The target was a thiamine-binding protein domain-containing protein from an Acidimicrobiaceae bacterium.

Target sequence: MLSRMRIEFTIEPWVEGGHPPYVVAAVSTAEASGLDIDLGPFGTGVEGPADELYRLVPSVLEAAMTAGAERVSLQISWVPDR

Starting nanobody, numbered sequentially rather than by an antibody scheme: EVQLVESGGGVVQPGGSLRLSCAASGSGFRVYLMAWYRQAPGKQRELVALITSRGRIDSADSVKGRFTISRVNAKDTVYLQMNSLRPEDTALYYCYMLVFARGNLIDYWGQGTLVTVSS

Folding the sequences together gives this model.
């Protein structure tokens, strides 16, 4: 079974009532990957094969920081086998 | 373009129940976040409950235990089951959806459905 990973991004600063360019840039990059994405009020989750996520992470980080993010916090975990 | 169609509002006595629904119509989009907001006369619009595409829910403290948000992703539809209604729940209720389309994040709002709780 291929191992699956979940990555969660939190992108700062948070802006109430809006979608800052750095959040849009990060989400657009993740959407282009075709992976399973979930968007919450303060963060973006992406789930998929580990090798695809390892390739995605640098792209998302660069997109966010280049578009003006001050901080990106990353949490990575294995998705348990079933 | 995406359009939101709300329904389910009305007049009800205290302690009663209503179920609101809202569906997105159109094509070429993906709905991430769905939510219900409300605005009472003289107050600012406030979040009632939200639900993410993977089913994570958050609700205002004032409605916890009484209101339940749910969604059906295949229909792009969100629901709000409102139980044990109180006069202070009287408000115009707005459907909200966070949509990804054409490389961007777009906020869509319904026109609002009125809920009146009075004896």
């Amino acid at each position: 079974m291929l191992s699956r990973m979940r990555i969660e991004f939190t992108i700062e600063p948070w802006v109430e009532g809006g979608h800052p360019p750095y959040v849009v840039a990060a989400v657009s990059t993740a959407e282009a990957s075709g992976l399973d994405i979930d968007l919450g009020p303060f963060g973006t989750g992406v789930e998929g094969p580990a090798d695809e996520l390892y390739r995605l992470v640098p792209s998302v980080l660069e997109a966010a920081m280049t578009a003006g993010a001050e901080r990106v916090s990353l949490q990575i975990s294995w998705v348990p086998d079933r | 373009e995406v359009q939101l169609v709300e329904s389910g509002g009305g007049v009800v006595q205290p302690g009663g129940s209503l179920r609101l629904s809202c569906a997105a119509s159109g094509s070429g989009f993906r709905v991430y976040l769905m939510a219900w907001y409300r605005q009472a006369p003289g107050k600012q619009r406030e979040l009632v409950a939200l639900i993410t595409s993977r089913g994570r829910i958050d609700s205002a403290d004032s409605v916890k235990g009484r209101f339940t948000i749910s969604r059906v992703n295949a229909k792009d539809t969100v629901y709000l089951q409102m139980n044990s209604l109180r006069p202070e729940d009287t408000a115009l209720y707005y459907c909200y959806m966070l949509v990804f389309a054409r490389g961007n994040l777009i906020d869509y709002w319904g026109q609002g459905t009125l809920v009146t709780v009075s004896s």

All structures and changes in binding described here were predicted by computer, not measured.

Round 1 made the swaps Y32→N and L33→A in the binder's CDR1, which presumably left it about on par with the starting design in binding. Y32 had hydrogen-bonded to target E31 and rested against E31 and L39; the shorter asparagine kept only L39. A33, like the leucine before it, merely grazed the target. Binder Y96 gained target P41, and binder L98 traded target H19 for G40, perhaps offsetting the loss. The starting design remained the current lead.

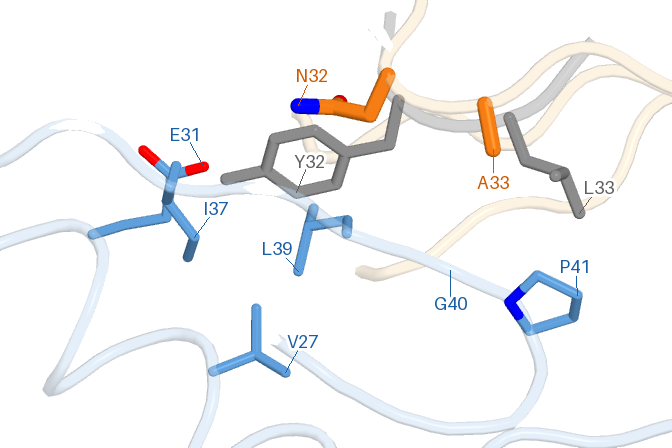
Y32→N and L33→A near target E31, L39, G40 and P41, with old side chains gray, new ones orange and target residues blue. The close-ups each come from a single predicted structure, whose polar contacts are dashed; the description keeps to bonds found in a majority of the models.

In round 2, the variant with Y32→F and the CDR3 swap Y96→L lost to the current lead on predicted affinity. It could not be placed reliably on the target. Phenylalanine lacks the hydroxyl for bonding to target E31, but round 1 had shed that bond harmlessly, and binder Y96 had no steady contact to lose. The contacts therefore left the result unexplained.

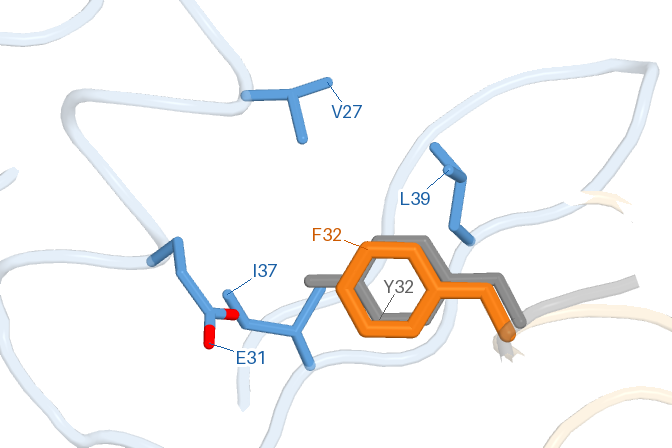
Y32→F beside target V27, E31, I37 and L39.

Round 3 tested Y32→H with D107→S, and the variant was predicted to bind far less strongly than the current lead. Its position on the target became uncertain. Binder D107, in CDR3, had hydrogen-bonded to H19 in a target loop. A short, neutral serine may have been a poorer partner for that histidine, although the change at position 32 could also have contributed.

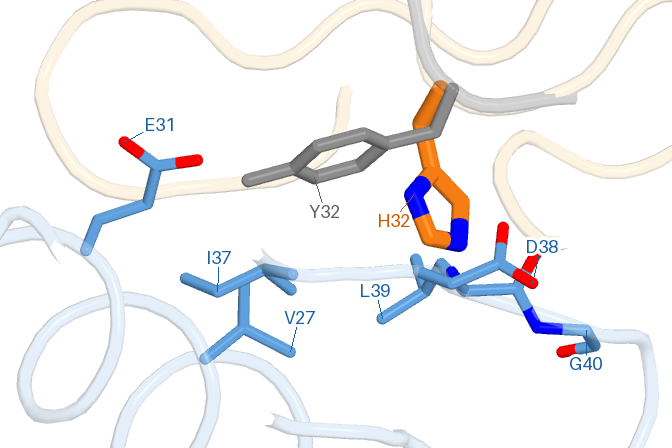
Y32→H, laid onto the earlier design's pose, near target V27, E31 and L39.

The swaps of round 4, S53→T in CDR2 and L105→Y in CDR3, presumably made the binder far inferior to the current lead. No dependable binding mode emerged. S53 had only brushed target I37 and D38, whereas L105 had nestled among target H19, V27 and L39. Tyrosine may have been too bulky for that spot, but neither swap was tested alone.

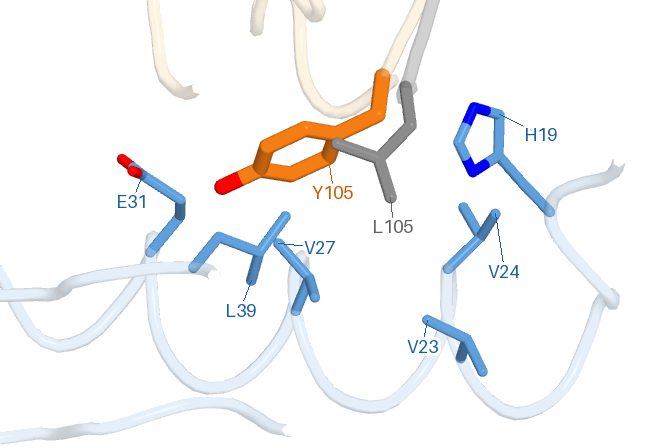
L105→Y, laid onto the earlier design's pose, near target H19, V27 and L39.

Against the current lead, the R30→L and S53→Y variant of round 5 lost heavily on computed affinity. Its docking was uncertain. Leucine could not preserve the salt bridge from binder R30, in CDR1, to E31 on the target helix, and tyrosine added a large ring where serine had skimmed the target strand. Either could have been responsible.

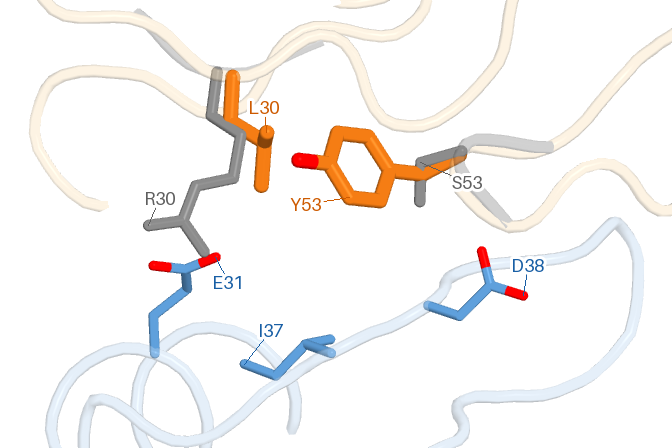
R30→L and S53→Y, laid onto the earlier design's pose, near target E31, I37 and D38.

Round 6 assessed T52→V with L98→I, and modelled binding was weaker than that of the current lead. The variant had no well-defined placement. In CDR2, valine kept the shape of T52 but lacked the hydroxyl suited to bonding with target D38. In CDR3, isoleucine shifted the branch point of a side chain that had fitted against target H19 and L39. Either small change may have mattered.

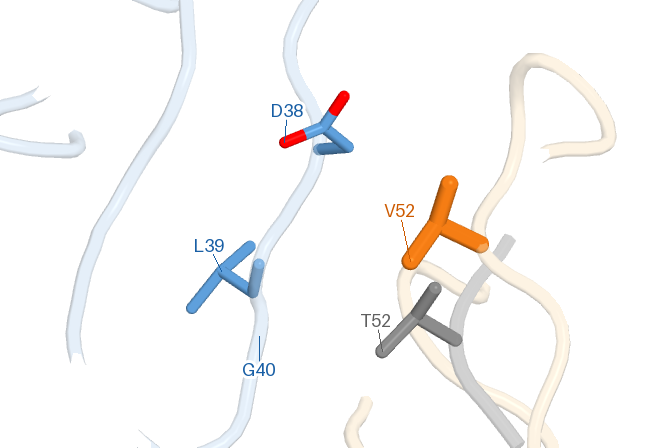
T52→V beside target D38, L39 and G40.

In round 7, R54→K and L98→F presumably made the binder inferior to the current lead. The geometry of the complex was left in doubt. Binder R54, in CDR2, had formed salt bridges with target D36 and E47. Lysine kept the charge but not the broad guanidinium group that can span two carboxylates, while phenylalanine may have crowded the space that L98 had occupied.

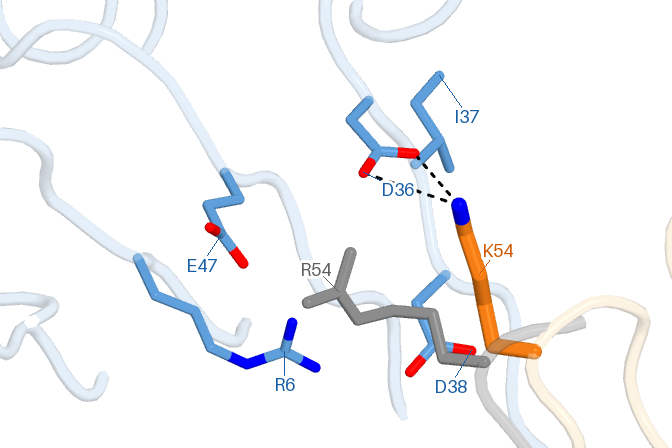
R54→K near target R6, D36, D38 and E47.

Round 8 paired V31→I with Y32→N, and this variant beat the current lead on predicted affinity. Binder V31 had made no steady contact, but the larger isoleucine reached target E31, I37 and L39, between helix and strand. N32 gave up the bond to target E31 and only skimmed L39. Elsewhere, binder R56 met target R6, and binder L105 lost target V27. Since Y32→N had been part of a tie in round 1, the added nonpolar packing of I31 was the likelier source of the gain. Both swaps were carried forward.

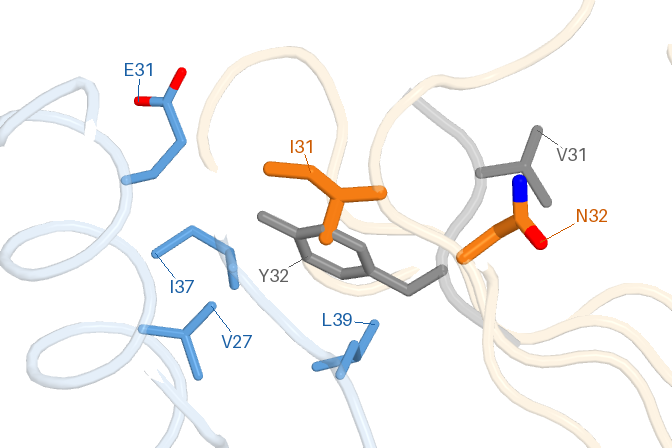
V31→I and Y32→N near target V27, E31, I37 and L39.

Round 9 examined I31→A with L105→P, and the variant was expected to bind far less strongly than the current lead. It found no convincing position. Alanine cut back the side chain that had reached target I37 and L39. Proline replaced a leucine lying on target H19 and L39, and may also have distorted CDR3.

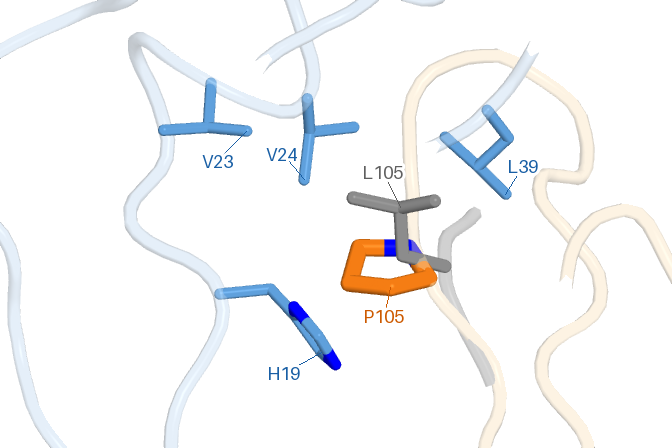
L105→P, laid onto the earlier design's pose, near target H19, V23, V24 and L39.

In round 10, the CDR2 swaps L50→Y and T52→Y presumably left the binder roughly level with the current lead. Y50 lay on target P41 as leucine had. Y52 lost the hydrogen bond to target D38 but spread across D38, L39 and G40. Binder L47 gained target P41 and F42, while binder R54 lost its packing on target D38 and approached the like-charged R4. Broader packing may have balanced the polar losses. Neither swap was kept.

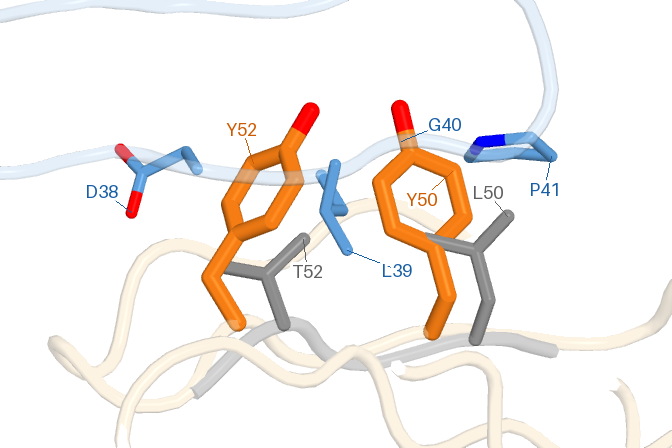
L50→Y and T52→Y along target D38, L39, G40 and P41.

Against the current lead, the S53→L and D58→Y variant of round 11 won on computed affinity. In CDR2, D58 had lacked a steady partner, whereas tyrosine settled on target P41; aromatic rings often pair well with proline. Binder L53 and R54 also gained backbone hydrogen bonds to target D38, which suggested a better-seated loop more than a specific role for the leucine side chain. The contributions could not be separated, and both swaps entered the current lead.

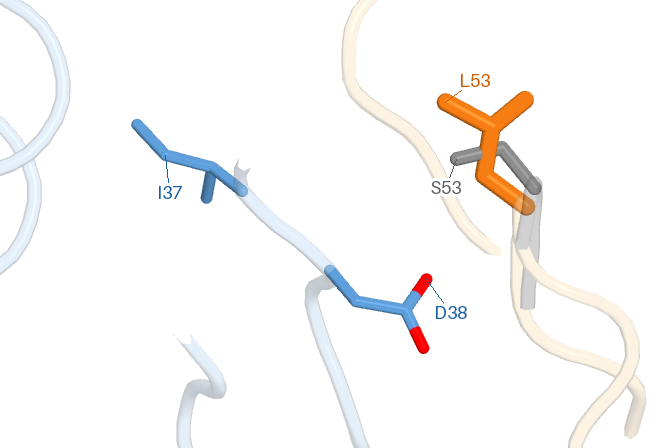
S53→L beside target I37 and D38.

Round 12 tested T52→N with R56→A, both in CDR2, and predicted binding fell far below that of the current lead. No trustworthy arrangement was found. Asparagine may have lacked the geometry to replace the bond from T52 to target D38. Alanine removed a positive charge close to target R6, but any relief of repulsion failed to rescue the pair.

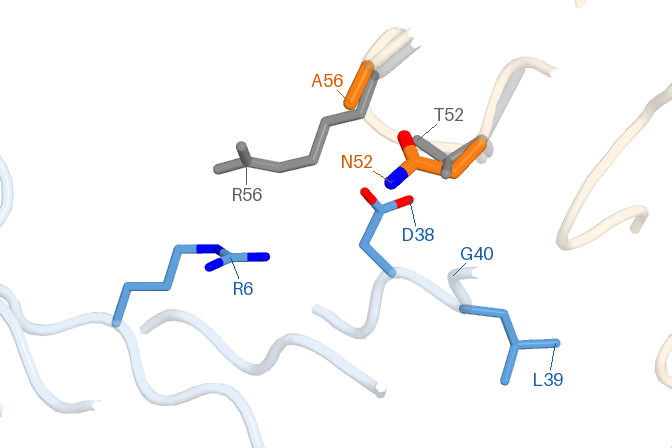
T52→N and R56→A, laid onto the earlier design's pose, near target R6 and D38.

The swaps of round 13, L33→W and L53→W, presumably made the binder far inferior to the current lead. W33 hydrogen-bonded to the backbone of target L39 and extended its packing to P41, W53 kept the backbone bond to target D38, and binder R30 and R56 gained bonds to the target backbone. However, binder I31 lost target I37 and L39, and binder L105 also lost L39. The bulky rings may have displaced nonpolar packing that was worth more than the new bonds.

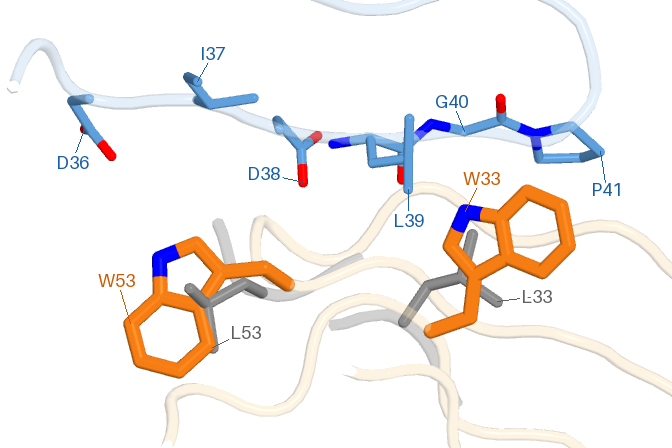
L33→W and L53→W along target D36 through P41.

In round 14, the R54→G and L105→E variant lost to the current lead by a wide margin on modelled affinity. It could not be docked with any certainty. Glycine abolished the salt bridges to target D36 and E47, and glutamate put a charge where leucine had covered target H19 and L39. Both changes were plausibly costly.

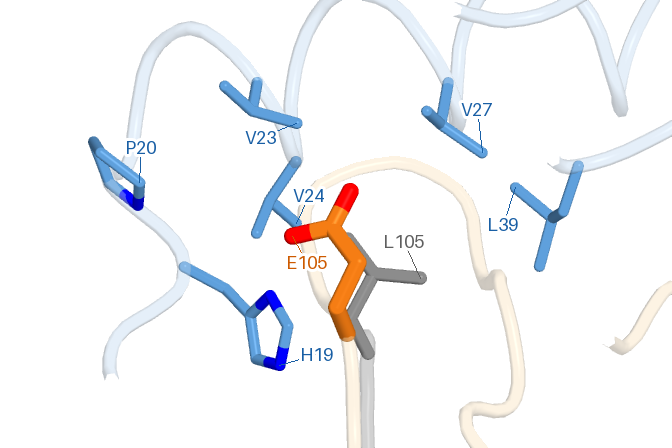
L105→E, laid onto the earlier design's pose, near target H19, V23, V27 and L39.

Round 15 assessed the CDR3 swaps F100→H and N104→Y, and the variant was predicted to bind much more weakly than the current lead. Its placement was unreliable. F100 had lain along the target helix at V27, S28 and E31, a surface that the smaller, more polar histidine may have covered poorly. N104 had only grazed target V24, and the effect of enlarging it remained unclear.

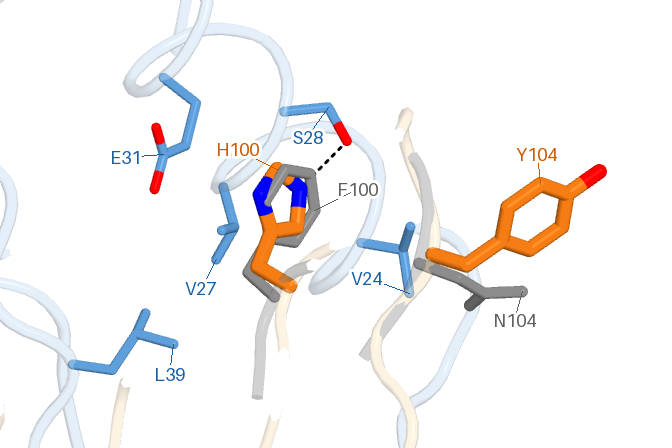
F100→H and N104→Y near target V24, V27, S28 and E31.

In round 16, L50→F and R56→I presumably left the binder much inferior to the current lead. F50 stayed on target P41 and binder L33 joined it there, but binder Y58 lost that proline, perhaps through crowding. I56 removed the like charge near target R6 and made only glancing contact. Both variants lacking R56 had now fared badly, though each carried another swap.

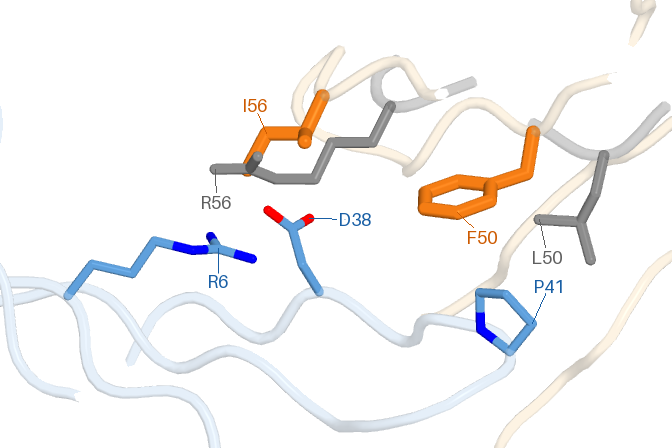
L50→F and R56→I near target R6, D38 and P41.

Against the current lead, the Y58→F and D107→T variant of round 17 lost heavily on predicted affinity. No clear binding mode remained. Phenylalanine retained the ring that had met target P41, whereas threonine removed the carboxylate facing target H19. Together with round 3, this pointed to the loss of D107 without isolating it.

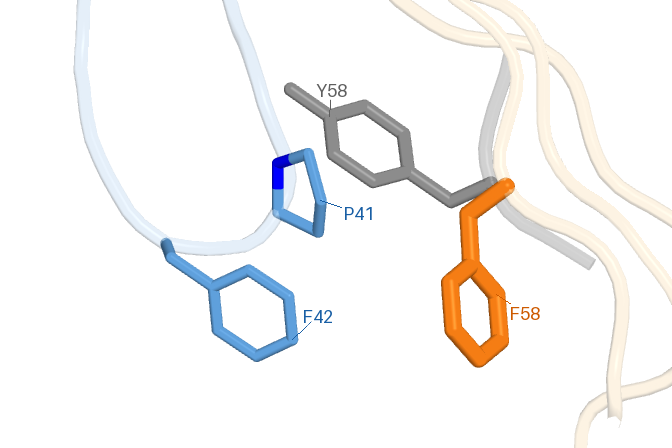
Y58→F, laid onto the earlier design's pose, beside target P41 and F42.

Round 18 examined Y58→S with L98→V, and computed binding was far weaker than that of the current lead. The variant's orientation was unresolved. Serine removed the ring from target P41, and valine shortened the side chain touching target H19, so both probably thinned the packing against the target's loops.

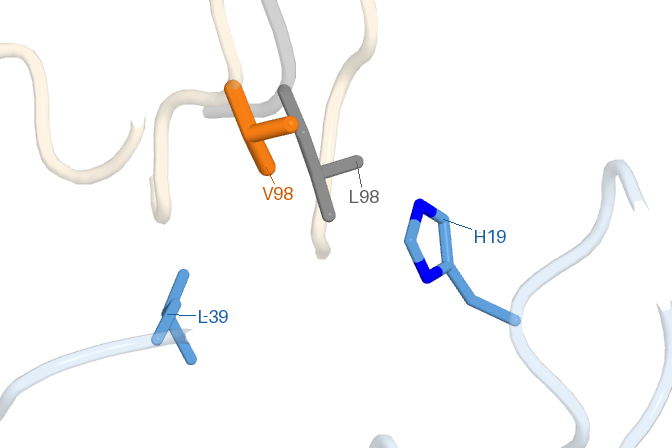
L98→V near target H19 and L39.

In round 19, L50→S and L53→I presumably made the binder superior to the current lead. S50 still touched target P41, and binder L33 and framework L47 now closed on it too. I53 lost the backbone bond to target D38 and only brushed I37 and D38. The smaller residue at position 50 may have let its neighbors gather around the proline, although neither swap was tried alone. Both were kept.

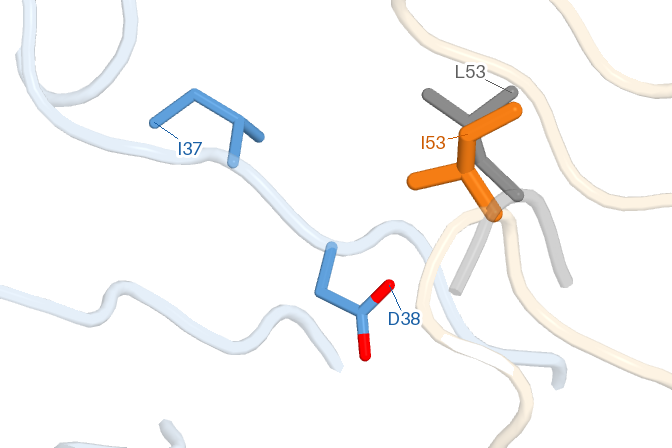
L53→I beside target I37 and D38.

That variant was the best design overall. It differed from the start by V31→I, Y32→N, L50→S, S53→I and D58→Y, and was predicted to bind far better, with a confidently modelled interface.

Final sequence: EVQLVESGGGVVQPGGSLRLSCAASGSGFRINLMAWYRQAPGKQRELVASITIRGRIYSADSVKGRFTISRVNAKDTVYLQMNSLRPEDTALYYCYMLVFARGNLIDYWGQGTLVTVSS

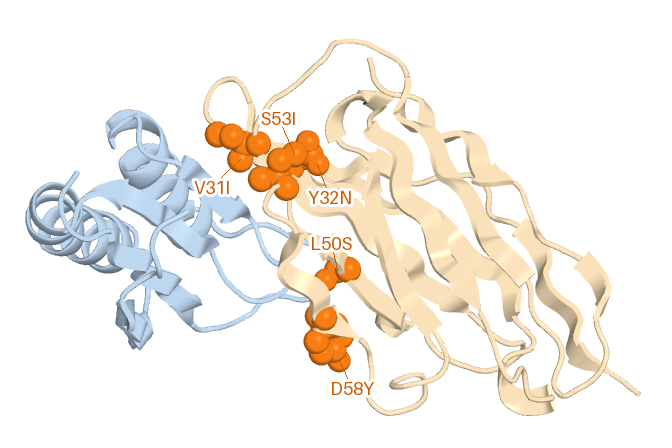
The whole final complex, with the target pale blue, the binder pale orange and side chains that differ from the start as orange spheres.

The predictions favored a binder that surrounded target L39 with medium-sized aliphatic side chains, supplied by I31, L33, L98 and L105, and laid the aromatic F100 along the target helix. At the target's P41 and F42 loop, the favored combination was a small residue at binder position 50 with L33, L47 and Y58, whose ring ended up against F42. Around this packing, the best design kept matched polar groups: the T52 hydroxyl for target D38, the R54 guanidinium for target D36 and E47, and the D107 carboxylate for target H19. The hydrogen bond from binder Y32 was dispensable, position 53 accepted leucine or isoleucine, and tyrosines at 50 and 52 were tolerated together.

The predictions disfavored variants with aromatic, charged or proline replacements for binder L105, a reshaped L98, histidine for F100, or tryptophans at both 33 and 53, as well as those that gave up R54, R56 or D107. Because every swap came with another, these preferences remained inferences. Overall, the predictions favored adding well-fitted packing near target L39 and P41 while avoiding bulk that displaced the contacts already there.